The surface this nanobody covered was a largely hydrophobic stretch of helices and β-strands, dotted with acidic side chains. It belonged to an ester cyclase from Terriglobus albidus, or possibly one domain of that protein.

Here is the target: MSILPELVSPGVINHFNDKDEIGIEAFTRAVQRITGIFPDGRFVIEDIVASGNNVAAHWSMTAINSAPIAGNPATGRTVTERAVVFYRFEGEKIAEVWLQVDQIGLFRQLGIKELAIDGQISAQTPH

And here is the starting nanobody, numbered sequentially rather than by an antibody scheme: QVKLQQSGGGLVQPGGSLRLSCAASESISGSYLMGWYRQAPGNQRELVATITNGGRINYADSVKGRFTISRDNAKNTVYLQMNNLEPGDTAVYYCNLLKFLGPLLLRNYWGQGTQVTVSS

In silico complex, binder last:
């Protein structure tokens, strides 16, 4: 990931679903999780808007489920993951990012029928 | 790394037409978003039009019906056809390429700018 310091502020503020983390290391881990789970993922930008230093993108990624997800074995199925990302840039670098992923849509495609929500967590590690 | 070379532009009377071109220094097959922005003196740079790799097009309301964005991947070029130009279209027009380098990763590339002046 040698290109990340060119694209991402060292102090980037990361809002990944319900978790907030500061720093390029957290950003890097998120990228690495996605590439580890979906090494052959193919992205399509469904829509994108920009205003000032802000960019918002609606994108989808199609991939083969070749790795375990949320404690469930790989299924070999082709899945589509949908996400919305909002970026704030400072200069040419990402300074703040909001990622929201349709985790329920992904889990339905994988045949995952139940989640433990009431304080006993089946660890859901979407990315 | 990607260089965007713009051409076209100039002085035109109201109601006239211009075609802007933006040639990329590498293949834009697989690039996900190309666009045109403009900046008039005293204003912030504003979006004019975008086109995604899948062909989805968006226009600013102020140019809908008058401007057409298109791309020719074989020539690595994006175009902006501007018809029925108005004095309010006077600005420096910038080509933009937003390249996805992986999940969450975006890199902006900008052209050098092309002046469009609409004046009688």
């Amino acid at each position: 990931m040698s290109i990340l310091p060119e694209l991402v502020s060292p102090g980037v503020i990361n809002h990944f679903n319900d978790k907030d983390e500061i720093g390029i290391e957290a950003f890097t881990r998120a990228v690495q999780r996605i590439t580890g789970i979906f090494p052959d993922g193919r992205f399509v930008i469904e829509d994108i808007v920009a205003s000032g230093n802000n960019v918002a993108a609606h994108w989808s990624m199609t991939a083969i489920n070749s790795a375990p997800i949320a404690g469930n074995p790989a299924t070999g199925r082709t899945v589509t993951e949908r996400a919305v990302v909002f970026y704030r840039f400072e200069g040419e670098k990402i300074a703040e990012v909001w990622l929201q992923v349709d985790q329920i849509g992904l889990f339905r495609q994988l045949g995952i029928k139940e989640l433990a929500i009431d304080g006993q967590i089946s660890a859901q590690t979407p990315h | 790394q990607v260089k965007l070379q713009q051409s076209g532009g100039g002085l035109v009377q109201p109601g006239g037409s211009l075609r802007l071109s933006c040639a990329a220094s590498e293949s834009i097959s697989g690039s996900y978003l190309m666009g045109w922005y403009r900046q008039a003196p005293g204003n912030q740079r504003e979006l004019v039009a975008t086109i995604t790799n899948g062909g989805r097009i968006n226009y600013a309301d102020s140019v809908k019906g008058r401007f057409t964005i298109s791309r020719d991947n074989a020539k690595n070029t994006v175009y902006l056809q501007m018809n029925n130009l108005e004095p309010g279209d006077t600005a420096v027009y910038y080509c933009n390429l937003l390249k996805f380098l992986g999940p969450l990763l975006l890199r902006n590339y900008w052209g050098q700018g092309t002046q469009v002046t609409v004046s009688s």

Every structure and outcome here was computed, and no binding was measured in the laboratory.

At the start, the binder's CDR3 supplied most of the interface. Its P103, L104 and L105 lay against the target's helices and neighbouring strands, with L104 reaching F16, F27, V31, V85 and L99 and making a backbone hydrogen bond to Y87. From CDR2, R56 and N58 engaged the target's D47. Each candidate was built on the best design so far, the incumbent, and compared with it.

We began with L105F, after which the predicted affinity was about the same. In CDR3, the leucine had rested on the target's L4, F27 and V31. Phenylalanine kept these and added M1, L7 and V8, so there was room for a ring but no evident reward. The starting design stayed.

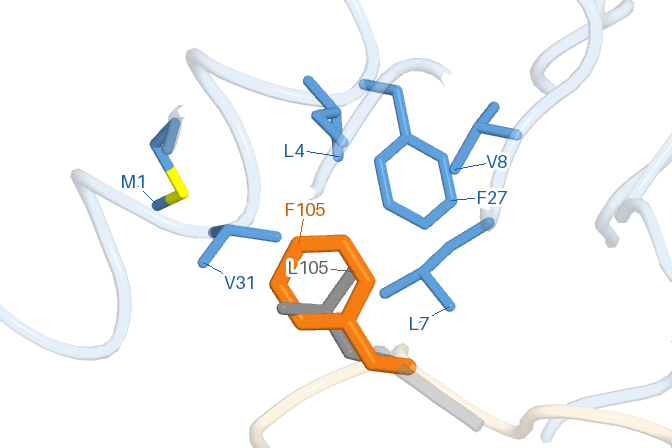
L105F near the target's L4, L7, F27 and V31, with the old side chain gray, the new one orange and target residues blue. Throughout, dashed lines are the polar contacts of just the one model drawn; the text follows the consensus of the predictions, so the two can differ.

L106E left the nanobody a weaker binder in the prediction. This CDR3 leucine had leaned on the target's Y87. Glutamate kept that contact and added a hydrogen bond, but the pose shifted and the binder's L104 lost the target's V85. Placing a charge among hydrophobic side chains probably cost more than the bond repaid, and the mutation was dropped.

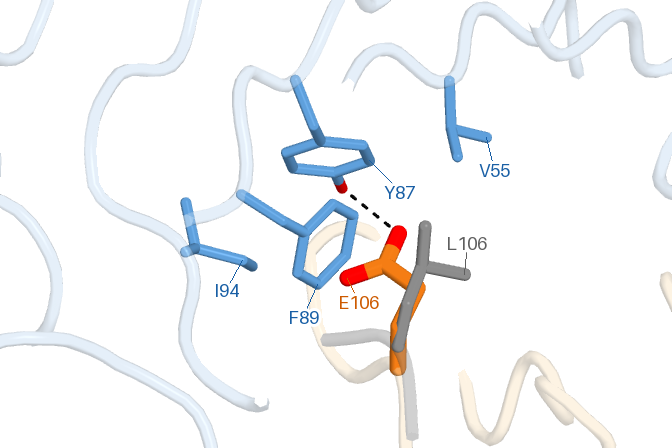
L106E with the target's V55, Y87, F89 and I94.

What T50G/N58Q/L104F/L105I did to modelled binding was leave it roughly as it was. In CDR2, glycine gave up a faint touch on the target's I48, and glutamine traded the hydrogen bond to D47 for contact with V49. In CDR3, F104 kept the backbone bond to Y87, gaining A30 but losing F16 and V85, while I105 kept leucine's partners. The incumbent stood.

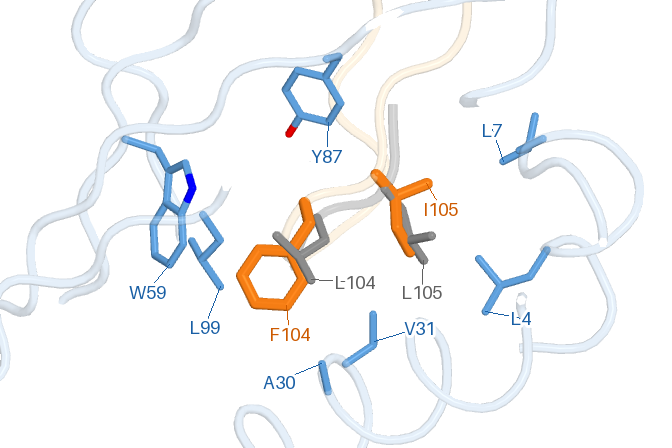
L104F and L105I among the target's L4, A30, V31, Y87 and L99.

After T52W, the predicted affinity was much higher. The CDR2 threonine had only grazed the target's I45. Tryptophan lay along I45, E46, D47 and I48 and hydrogen-bonded to D47, while the binder's F100 picked up I48 and A57. A broad ring apparently covered a strand that threonine was too small to use. This single mutation gave us a new incumbent.

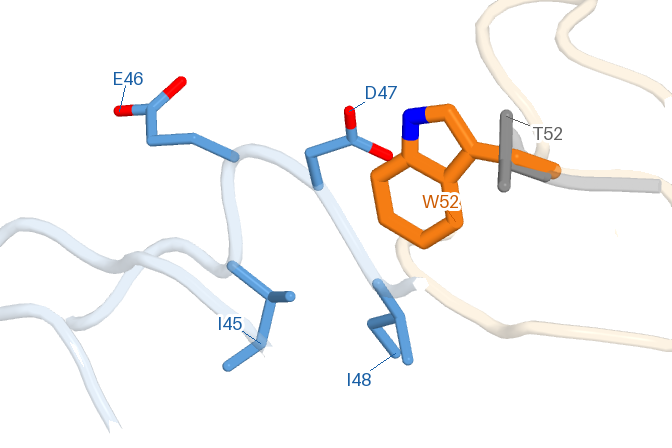
T52W along the target's I45 to I48, with the old binder superimposed on the new pose.

R107L/N108D left us with a binder predicted to be weaker, and was set aside. In CDR3, leucine touched the target's L7 as arginine had. Asparagine had been at the fringe of F89 and E92; aspartate met F89, and the binder's framework W110 lost its hydrogen bond to E92. Repulsion between aspartate and E92 was plausible, though neither mutation was tested alone.

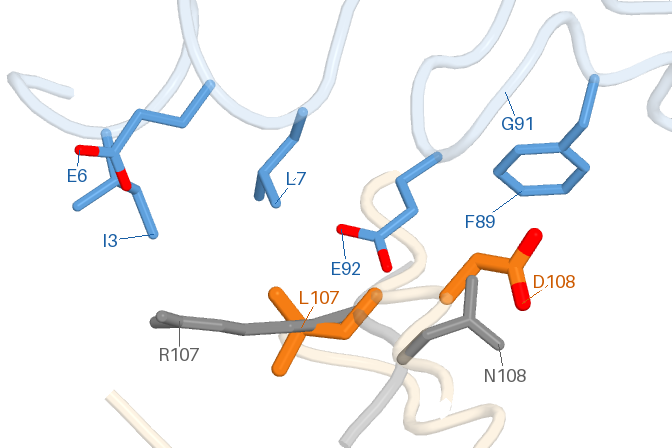
R107L and N108D near the target's L7, F89 and E92.

What R107Y did to computed binding was very little. Tyrosine kept arginine's contact with the target's L7 and added I3, and the binder's W110 now bonded to E92 through its backbone. The positive charge at 107 seemed dispensable, but we kept the incumbent.

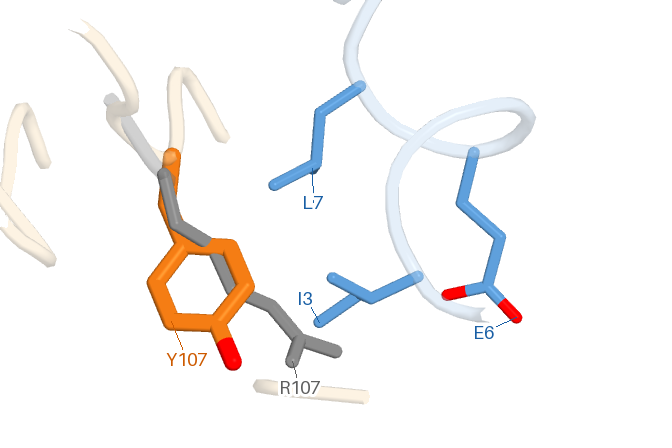
R107Y beside the target's I3, E6 and L7.

After S29D/F100Y, the expected affinity was about the same, so neither was adopted. Position 29, in CDR1, had no lasting contact either way. In CDR3, phenylalanine had touched the target's F43, I45, I48, A57, V85 and Y87, whereas tyrosine kept only I45. The binder's L104 and L105 regained V85 and V31, which may have compensated.

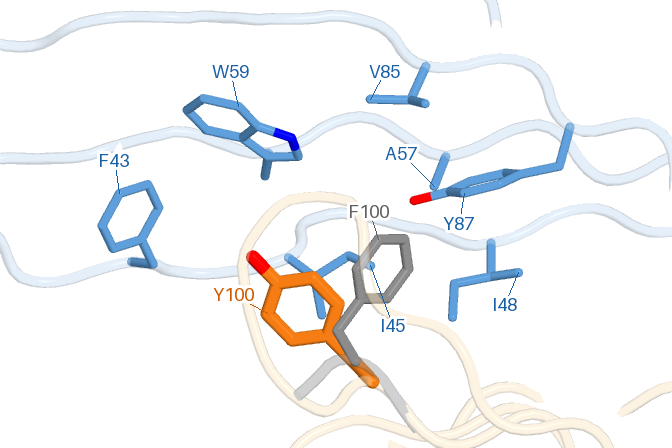
F100Y with the target's F43, I45, I48 and Y87.

Y32G/R56K left an about equally good binder in the model. CDR1 position 32 stayed clear of the target. In CDR2, lysine lost arginine's contact with the target's V49 but preserved the salt bridge to D47, suggesting that either positive side chain could serve. The incumbent remained.

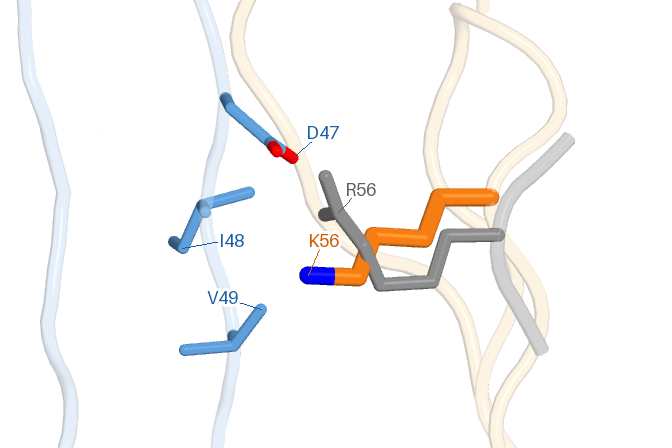
R56K next to the target's D47, I48 and V49.

What F100D/L106M did to predicted binding was leave it near the incumbent's, which we retained. Aspartate held only the target's F43 and I45 from phenylalanine's broad footprint, and the contacts did not explain why that cost so little. Methionine kept Y87 and F89 and swapped V55 for I48, preserving the hydrophobic character of position 106.

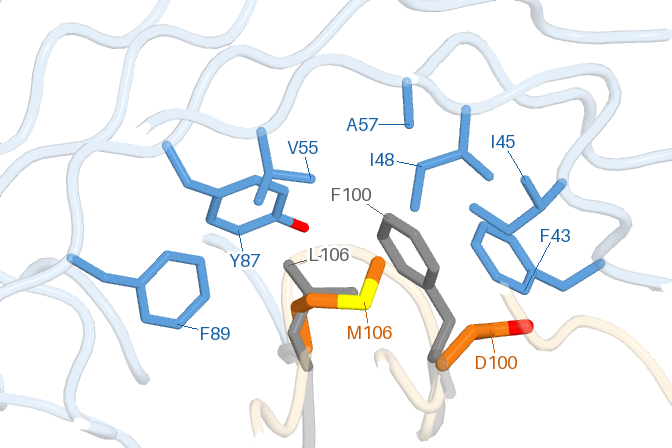
F100D and L106M with the target's F43, I45, I48, Y87 and F89.

After L33P/F100H/G102K/P103S, the predicted affinity was far lower. In CDR1, proline kept the target's I48 but lost A50. In CDR3, histidine held only F43 and I45, and lysine leaned on F43, which glycine had just brushed. Serine touched V31 and F43 but lost proline's contacts with I34, T35 and W59, including a backbone hydrogen bond. The binder's W52 also lost I45 and E46. Replacing a glycine and a proline may have reshaped the loop, but no single mutation could be blamed, and all were discarded.

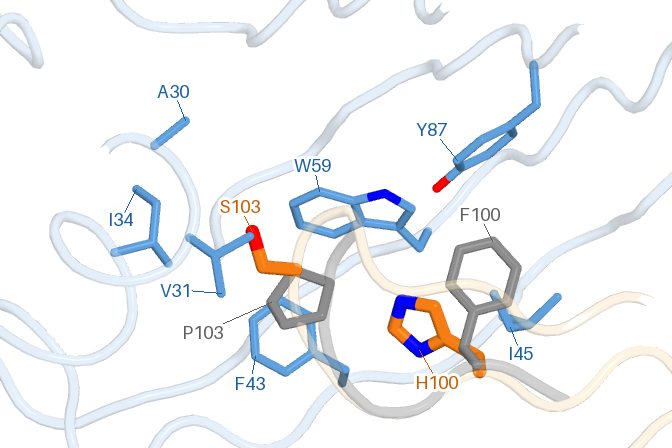
F100H and P103S near the target's V31, I34, F43, I45 and W59.

R107V left the nanobody, by prediction, about as good a binder, and was not kept. Valine reached the target's L7 just as arginine had. With both valine and tyrosine tolerated here, the earlier loss from R107L/N108D looked more likely to be the aspartate's doing.

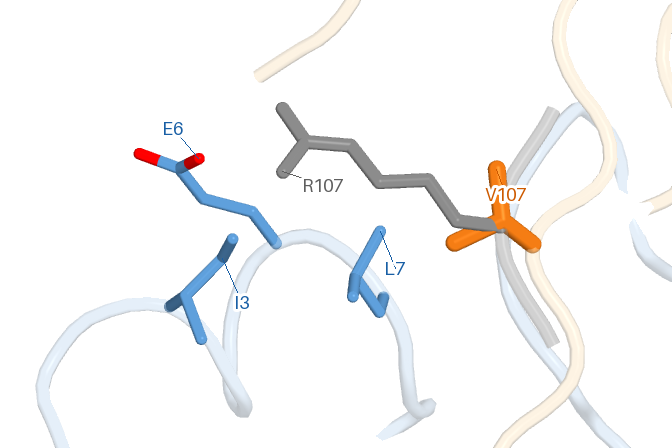
R107V beside the target's I3, E6 and L7.

What L106I/R107Y did to modelled binding was leave it essentially unchanged, along with the incumbent. Isoleucine stayed against the target's Y87 and F89, exchanging V55 for I94, and tyrosine stayed on L7. Position 106 appeared to care more about hydrophobicity than exact shape.

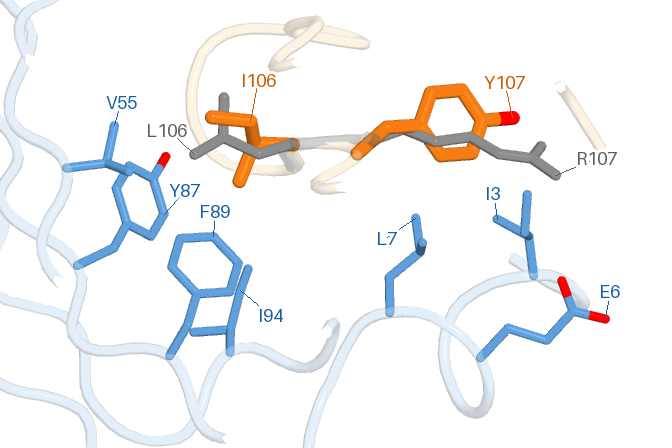
L106I and R107Y with the target's L7, Y87, F89 and I94.

After S29D/Y32T/L101G/L105I, the predicted affinity was higher, and this candidate became the incumbent. Neither CDR1 position had a stable contact before or after. In CDR3, glycine gave up leucine's marginal contact with the target's I3 and L7, while I105 kept L4 and exchanged L7 and F27 for V31. The binder's N108 gained F89. Glycine might have let the loop settle more comfortably, but the contacts offered no clear explanation, and the credit belonged to the set.

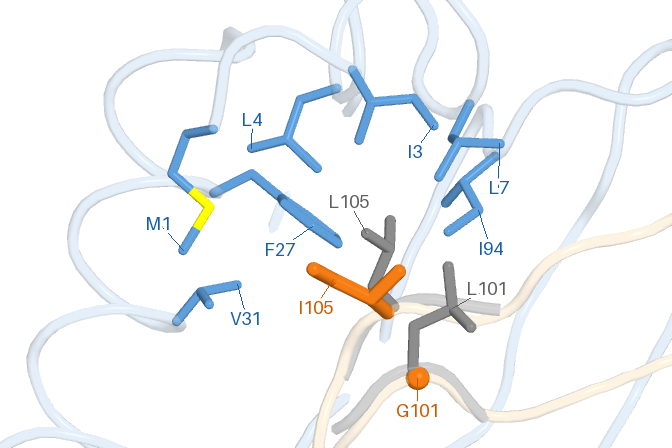
L101G and L105I near the target's I3, L4, L7, F27 and V31.

L98F/G102P/L104K/R107E, all in CDR3, left a much weaker binder in the prediction and was rejected. F98 added the target's A50 and F89 to V55, E107 stayed on L7, and P102 lost glycine's light touch on F43. Leucine 104 had sat among F16, F27, A30, V31 and L99, with its backbone bonded to Y87; lysine abandoned all of that for F43. The binder's P103 also lost I34 and W59. A charge unsuited to that hydrophobic pocket was the likeliest cause, though proline could also have distorted the loop.

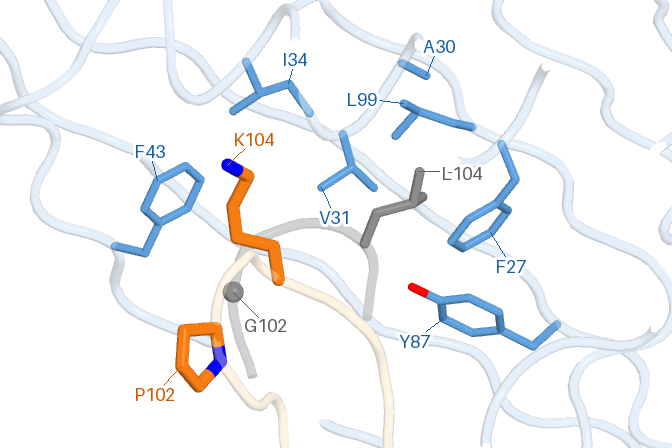
G102P and L104K with the target's F27, V31, F43, Y87 and L99.

What W52F/F100Y did to predicted binding was strengthen it, and the pair was carried forward. In this incumbent, tryptophan had touched the target's I45 and I48; phenylalanine lay along E46, D47 and I48. Tyrosine kept F43 and I45 and gained W59, giving up I48, A57, V85 and Y87. The binder's S31 and framework Y37 formed hydrogen bonds to the target's backbone at I45 and G52, respectively. The new rings perhaps seated the binder better along the strand, but their contributions were not separated.

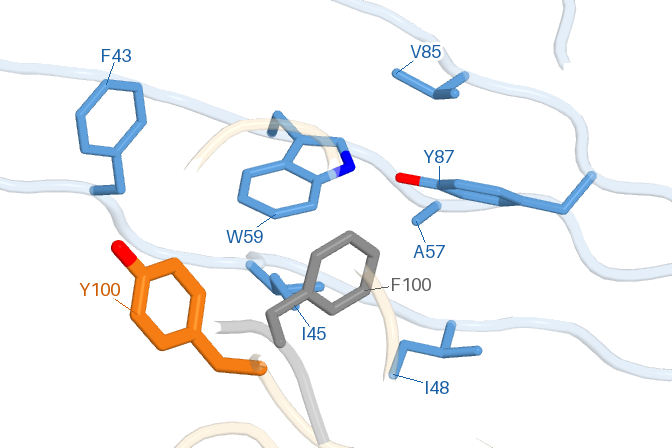
F100Y with the target's F43, I45, I48 and W59.

After S31G, the computed affinity was about the same. Glycine removed this CDR1 serine's hydrogen bond to the target's I45 backbone and only skimmed I45 and I48, while the binder's F52 gained I45. The bond thus seemed inessential, though serine stayed in the incumbent.

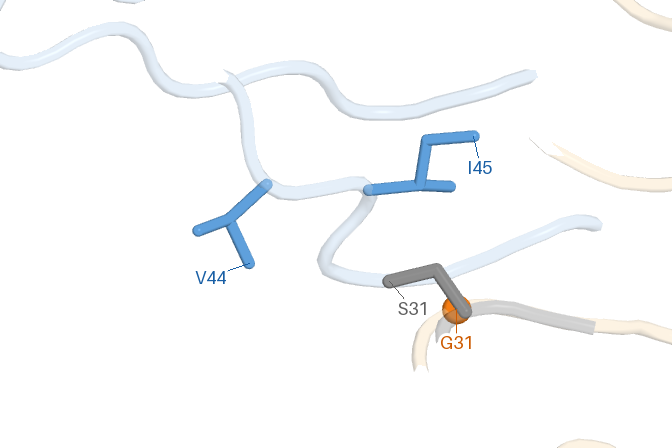
S31G beside the target's V44 and I45.

L98I/Y100E/N108K/Y109R left a binder predicted to be about equally good, and was not adopted. Within CDR3, I98 kept the target's V55 but lost I48 and F89, E100 kept I45 and W59 but lost F43, and K108 stayed on F89. Arginine made a salt bridge with E92, which Y109 had scarcely reached. That new bridge may have offset the lost packing.

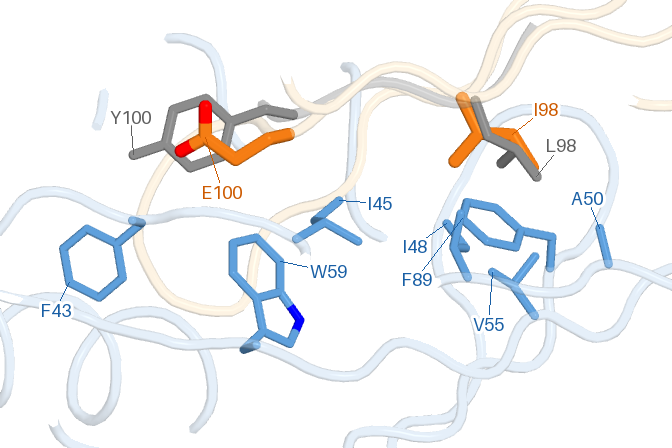
L98I and Y100E with the target's F43, I45, I48, V55, W59 and F89.

The best design overall therefore carried S29D/Y32T/T52F/F100Y/L101G/L105I. It was predicted to bind far better than the start, with a confidently modelled interface.

Here is its sequence: QVKLQQSGGGLVQPGGSLRLSCAASESIDGSTLMGWYRQAPGNQRELVATIFNGGRINYADSVKGRFTISRDNAKNTVYLQMNNLEPGDTAVYYCNLLKYGGPLILRNYWGQGTQVTVSS

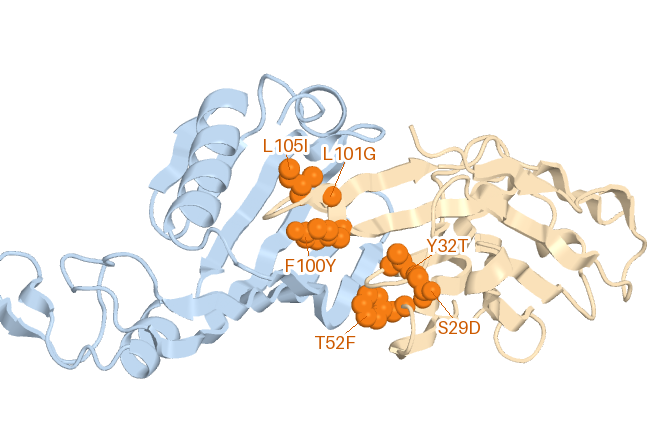
The whole final complex, with the target pale blue, the binder pale orange and side chains that differ from the start as orange spheres.

So what did this target want? Most clearly, the predictions favored an aromatic ring at binder position 52, lying along the target's strand from I45 to I48. They also favored a hydrophobic CDR3: leucine at 104, or perhaps phenylalanine, in the pocket around F27, V31 and L99, with its backbone bonded to Y87; a nonpolar residue at 105 against L4 and F27; and leucine, isoleucine or methionine at 106 against Y87. Arginine or lysine at 56 paired with the target's D47. Binder positions 31, 100 and 107 were more forgiving, although the best design had tyrosine at 100, with glycine beside it.

The predictions argued against glutamate at 106 and, less certainly because the mutations came in groups, against lysine at 104, aspartate at 108 and disturbing G102 and P103. Extra contacts alone often brought nothing, and the largest predicted gain came from putting a ring on a strand the binder had only partly used.